User: I have a minibinder for the type III secretion chaperone SycN from Alcaligenaceae. How does it sit?

Target: MSSPAAILQQFGEAAGIAGLRFDARGQAVFRTMPGRLLGVEQADREMLVYAALPVRYDSSDWLLRACKRAHHSRLGDWPVQPALREYDGIPHLLALVRLDERDFTETRLRQTLEYLSQWLDALDSEP

Starting binder: MSKARFEFGGKKYILEIEKEDDELYIYIYDDETNELLKSISVEEFNGIIIFNDDGTILAHFFI

This is the structural model for those sequences.
């Protein structure tokens, strides 16, 4: 079984992101073309995988809209969890799933990031 | 009923969840004014995570 670091590196090479690695806090935050902010974080025996959407106004409104959408949304057996985080002082809404380390493979990581990115696109386009 | 305080973007909030019948009601208040900012109802709650700027978890709220 490959380590999480090796899997992240494999994903980065396939996605054209040279040198993709976890930082000292166990986090990797990066962009793919066309520029969606994505991330992976090691947390005990789980891997947090997420996509992020900048939100300028009403973070609480975005958070609760995400909660409403999330209860209809699953990636297999993994529920989508909404989250809030700032990057460079800009609030972001995150769509996050928790993967057991045993499920953390290059294929699963790619599938999860694509799903979460599309999930945020759909949320952002709702009236 | 669950209740938690958190801070995000320099603003303080209260998140409150109440179960009534088959619904969960989620409320977010301004902690300083106690004004209700937003509310929804859902059948399930997958949890909410609030991160610090450095990516560590500030608050994690779930049933």
């Amino acid at each position: 079984m490959s380590s999480p670091a090796a899997i992240l590196q494999q994903f980065g090479e396939a996605a054209g992101i040279a040198g993709l690695r976890f930082d000292a806090r166990g986090q990797a935050v990066f962009r793919t073309m066309p520029g969606r902010l994505l991330g992976v974080e090691q947390a005990d025996r789980e891997m947090l995988v997420y996509a992020a959407l900048p939100v300028r106004y009403d973070s609480s409104d975005w958070l609760l809209r995400a909660c409403k959408r999330a209860h209809h949304s699953r990636l297999g057996d993994w529920p989508v969890q909404p989250a809030l985080r700032e990057y460079d002082g800009i609030p972001h809404l995150l769509a996050l799933v928790r993967l057991d380390e045993r499920d953390f493979t290059e294929t699963r990581l790619r599938q999860t990031l694509e799903y979460l990115s599309q999930w945020l696109d759909a949320l952002d386009s709702e009236p | 009923m669950s209740k938690a305080r958190f801070e995000f973007g320099g603003k303080k909030y209260i998140l409150e969840i109440e179960k009534e019948d088959d619904e969960l009601y989620i409320y977010i208040y301004d902690d300083e004014t106690n004004e209700l900012l937003k509310s929804i109802s859902v059948e399930e709650f997958n949890g909410i995570i609030i991160f610090n700027d450095d990516g560590t978890i500030l608050a994690h709220f779930f049933i």

Advisor: Every binding verdict here is computed from predicted structures, with nothing measured. The binder's fifth strand pairs with target P82 and L84 through the backbone of I49 and F51. Binder I26, I28, K38, I40 and I48 cover the target helix spanning S60 to K68, while binder F8 nestles among target S59, L84, R85, E86 and P91. Each step is compared with the reference, the best design so far.

User: What happens with N46H and H60D?

Advisor: Predicted affinity is about the same. In the binder loop, H46 keeps asparagine's hydrogen bonds and adds contact with target H71. D60 trades a hydrogen bond to target R98 for a salt bridge, with no net benefit from the pair. The start remains the reference.

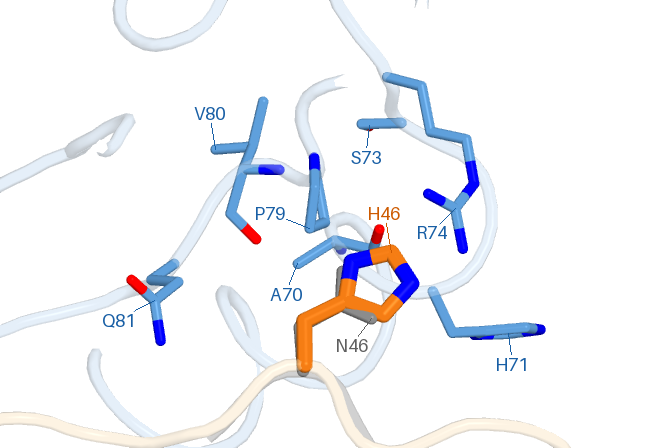
N46H near target A70, H71, V80 and Q81, with the old side chain gray, the new one orange and target residues blue. Each close-up shows one of several predicted models, with close polar atoms joined by dashes; the text goes by what most predictions agree on, which may be fewer bonds.

User: And I40S, N46F and A59K?

Advisor: This is a far poorer predicted binder, with no reliable placement. Serine probably leaves target L64, C67 and K68 less covered, and phenylalanine cannot make N46's side-chain hydrogen bonds. Binder A59 has no steady contact to lose. The set is dropped.

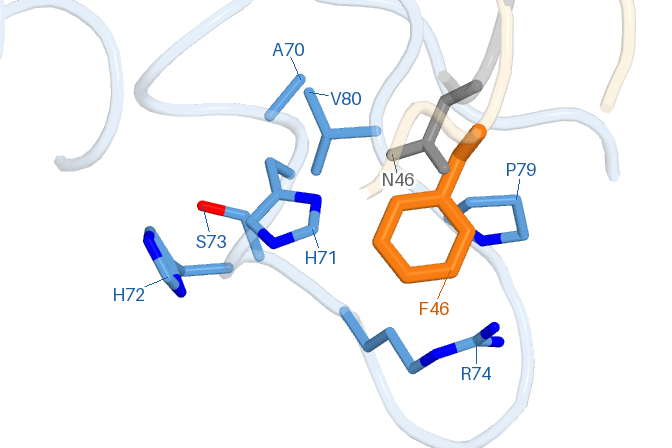
N46F beside target A70, H71, P79 and V80.

User: What about E44Y with I49V?

Advisor: Predicted affinity is lower, so the reference stands. Loop residue Y44 gains hydrogen bonds to target H71 and R74. V49 keeps the strand pairing but no longer reaches target L96. Either substitution could be responsible.

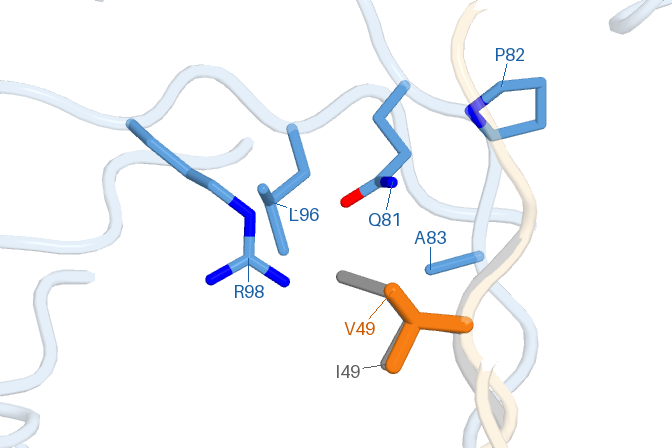
I49V near target P82, A83 and L96.

User: How do V42T, I49Y and G55D fare?

Advisor: They are expected to reduce affinity and are not kept. Y49 hydrogen-bonds to target R98 and D55 forms a salt bridge with target R25. However, T42 only grazes target K68 and H71, and binder I48 loses target C67. Looser packing along the helix may outweigh the polar gains.

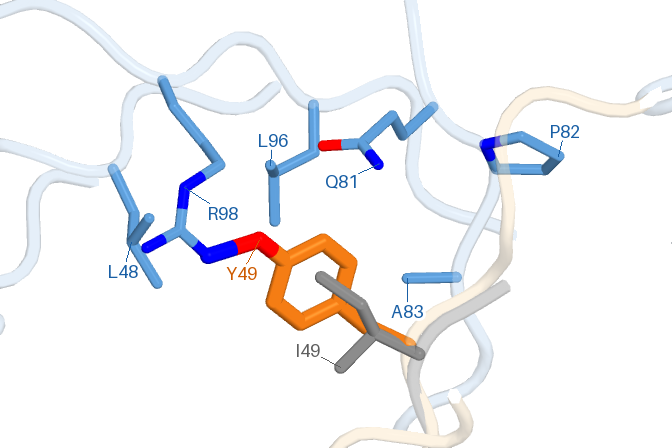
I49Y among target Q81, A83, L96 and R98.

User: What do F6Y, K38A and I40E do?

Advisor: They give a better predicted binder, which becomes the reference. On the fourth strand, A38 gives up a salt bridge to target D61 but still lies against the helix. E40 rests on target L64 and pairs with target K68, so glutamate plausibly supplies both a nonpolar stem and a matching charge. Y6 only brushes target S60 and L63. No substitution can be credited alone.

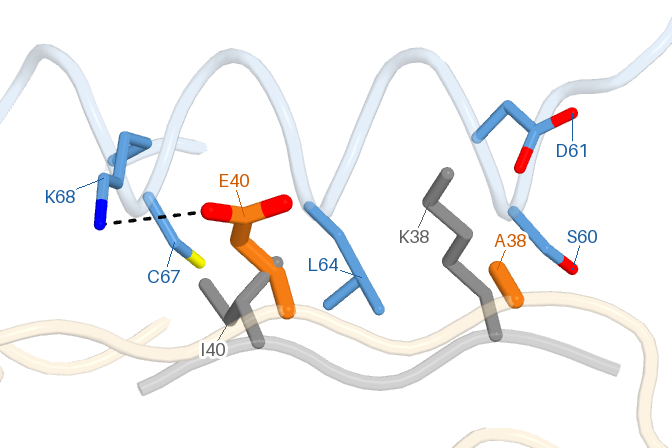
K38A and I40E against target D61, L64 and K68.

User: And F8Y, L37F and D54S?

Advisor: This design is expected to be a weaker binder and is set aside. Y8 gains a hydrogen bond to the backbone of target R85 but loses target S59. S54 loses a backbone hydrogen bond to target R25, and F37 stays peripheral. Those losses may explain the decline.

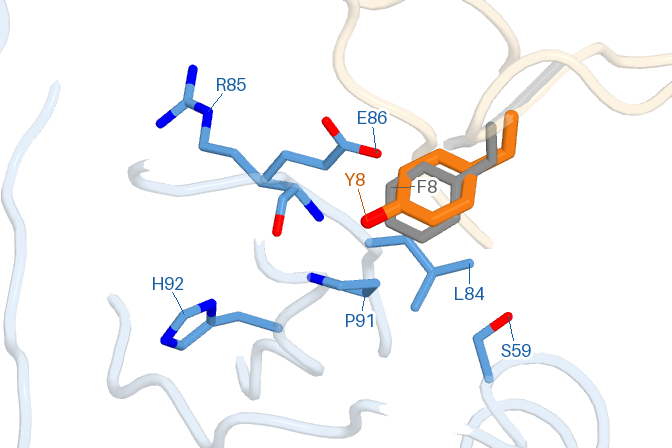
F8Y among target S59, L84, R85 and P91.

User: What about F8Q, G9R, I28H and S41D?

Advisor: Predicted affinity is far lower, and no convincing complex emerges. Polar groups replace the F8 ring, which lies on target L84 and P91, and I28, which covers target L64. Lost hydrophobic contact is a likely cause. None is retained.

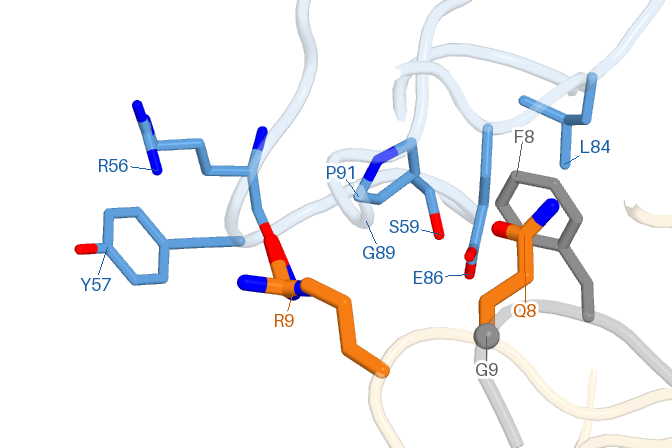
F8Q and G9R near target S59, L84, E86 and P91.

User: How about Y6R, I28L and F62L?

Advisor: By the model, this variant is much less likely to bind, so the reference holds. Its placement is uncertain, and the old contacts explain little: of these binder positions, only I28 sits firmly on the target, at S60 and L64. The binder's own fold might be disturbed.

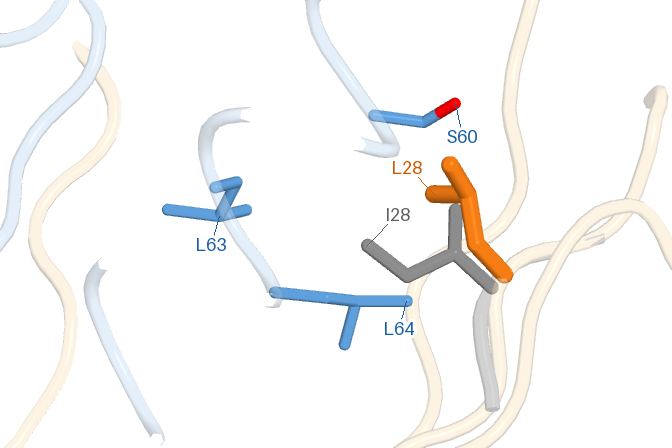
I28L beside target S60, L63 and L64.

User: What comes of I49V with F51Y?

Advisor: Predicted affinity is higher, and both enter the reference. The strand pairing survives, and V49 touches target A83. Both positions let go of target L96, but Y51 adds a hydrogen bond to target E41, suggesting that a hydroxyl suits this polar edge. Binder G55 and H60 also gain hydrogen bonds to target Q27 and R98. Since I49V appears in a losing step too, its effect may depend on context.

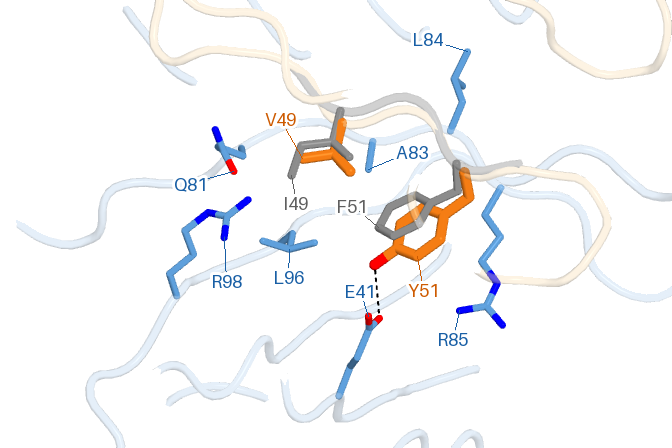
F51Y and I49V near target E41, A83, R85 and L96.

User: And E44Y with I63N?

Advisor: Expected affinity is essentially unchanged, as is the reference. Y44 hydrogen-bonds to target H71 while binder E43 loses its bond to that residue, perhaps an even trade. Binder position 63 makes no lasting contact either way.

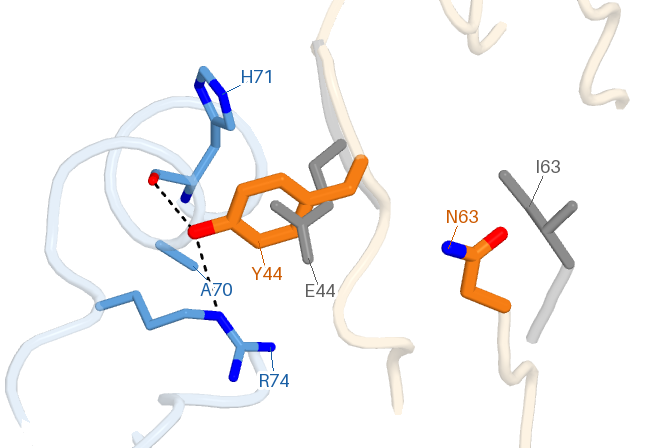
E44Y and I63N, with target A70, H71 and R74.

User: What do L37Y, I48Y and F62L do?

Advisor: They are expected to reduce affinity sharply and are discarded. The model cannot place the binder with confidence. I48 normally meets target L63, where tyrosine may be too bulky. F62L also occurs in an earlier steep decline, so it remains a suspect.

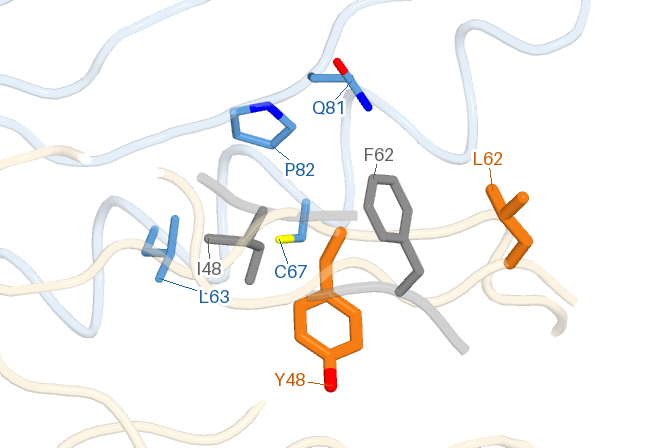
I48Y and F62L, with target L63, C67, Q81 and P82.

User: How do E44Y, N46H, D53K and L58F fare?

Advisor: The result is expected to be a stronger binder, and all four carry forward. Y44 leans on target H72, H46 meets target A70, and F58 has no steady contact. K53 removes a negative charge near target E86, while binder G9 regains its hydrogen bond to that residue and binder D54 its salt bridge to target R25. Relief of repulsion is plausible, since earlier steps containing E44Y or N46H bring no gain, but D53K is never tested alone.

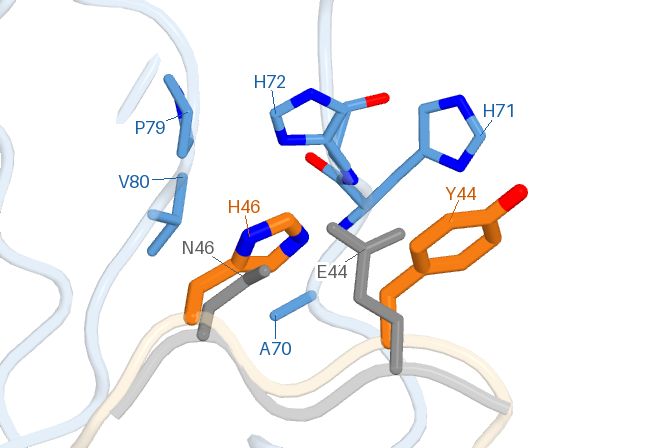
N46H and E44Y near target A70, H71 and H72.

User: What about S41A and I48L?

Advisor: They make a poorer predicted binder and are left out. A41 loses the backbone hydrogen bond to target K68, perhaps through a shift of the strand. Binder L48 still touches target L63 and P82, so any cost of its different branching is not apparent from the contacts.

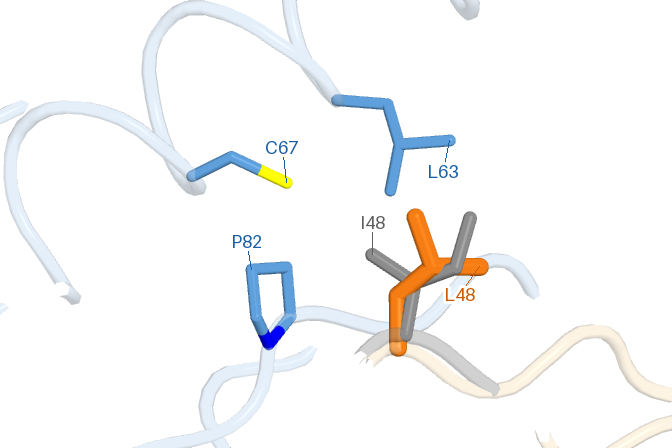
I48L beside target L63, C67 and P82.

User: And Y44R, G47P and Y51A?

Advisor: Binding is far less likely, by the model, with no dependable arrangement. A51 removes the ring lying along target A83 to R85 and the bond to target E41. R44 replaces the ring on target H72, and P47 may distort the loop entering the pairing strand. The reference stays.

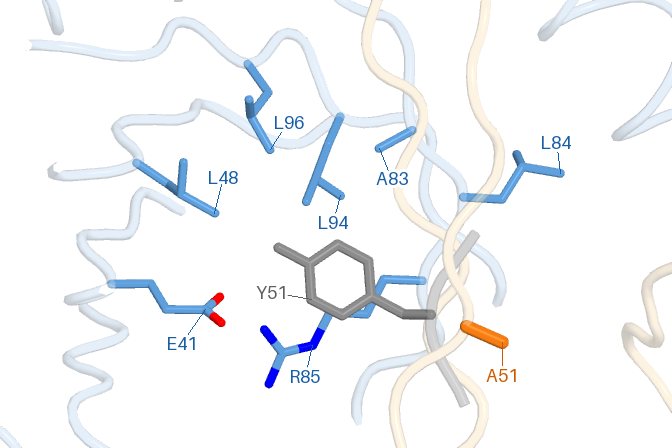
Y51A laid onto the earlier design's pose, near target E41, A83, L84 and R85.

User: What happens with E40D and G55N?

Advisor: Predicted affinity is much lower, so neither is kept. The shorter D40 still meets target L64 and K68, and N55 adds a hydrogen bond to target R85. Binder Y51 loses packing against target L84, and binder D54 its salt bridge to target R25, but these changes hardly explain so large a drop.

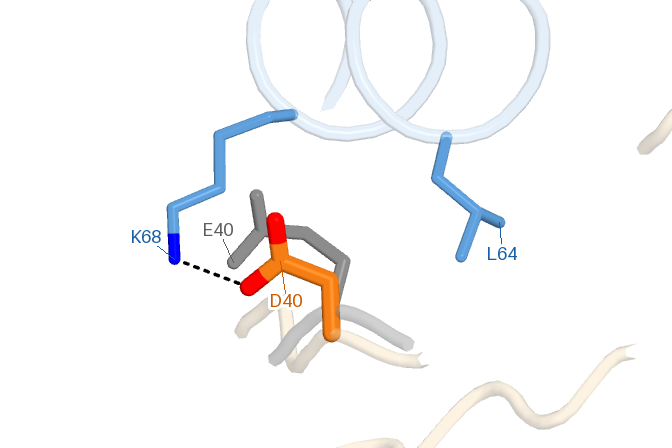
E40D beside target L64 and K68.

User: How about F8Q with E40L?

Advisor: This is expected to be a far weaker binder, with no trustworthy pose, and is rejected. Q8 lacks the aromatic surface that meets target L84 and P91, and L40 cannot form the salt bridge to target K68. Both losses may contribute.

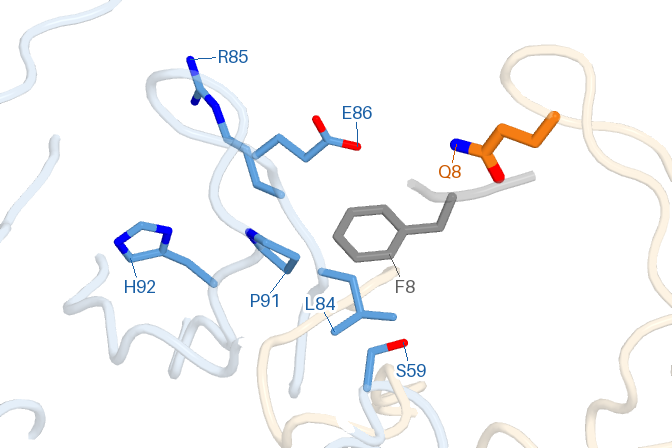
F8Q laid onto the earlier design's pose, among target S59, L84, E86 and P91.

User: Which design is best overall, and what does this target want?

Advisor: The best carries F6Y, K38A, I40E, E44Y, N46H, I49V, F51Y, D53K and L58F. It is a far better predicted binder than the start, with a confidently modelled interface.

Final binder: MSKARYEFGGKKYILEIEKEDDELYIYIYDDETNELLASESVEYFHGIVIYNKDGTIFAHFFI

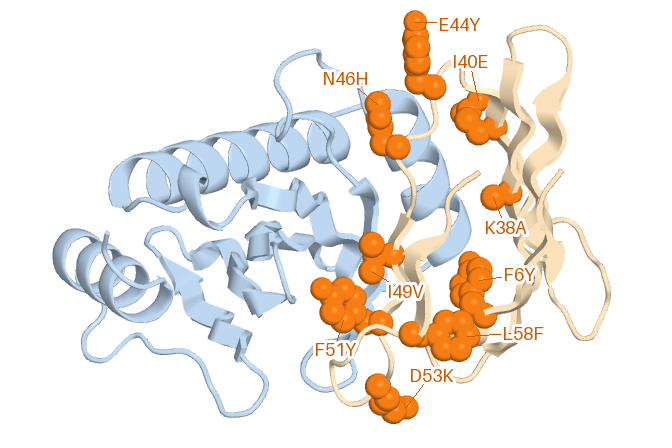
The final complex, with the target pale blue, the binder pale orange and side chains that differ from the start as orange spheres.

Because the substitutions come in groups, preferences at single positions are inferences. The predictions favor a binder strand paired with target P82 and L84, with a compact hydrophobic residue at 49 and tyrosine at 51 reaching target E41. They favor phenylalanine at binder position 8, isoleucines at 26, 28 and 48 against the target helix, and glutamate at 40 opposite target K68. At the rim, they favor binder D54 paired with target R25 and no negative charge at binder position 53, near target E86. Changes to avoid in the binder include polar replacements at 8 or 28, a short side chain at 40, a bulky ring at 48 and loss of the ring at 51. An added hydrogen bond or salt bridge does not reliably raise predicted affinity, especially when existing packing is lost.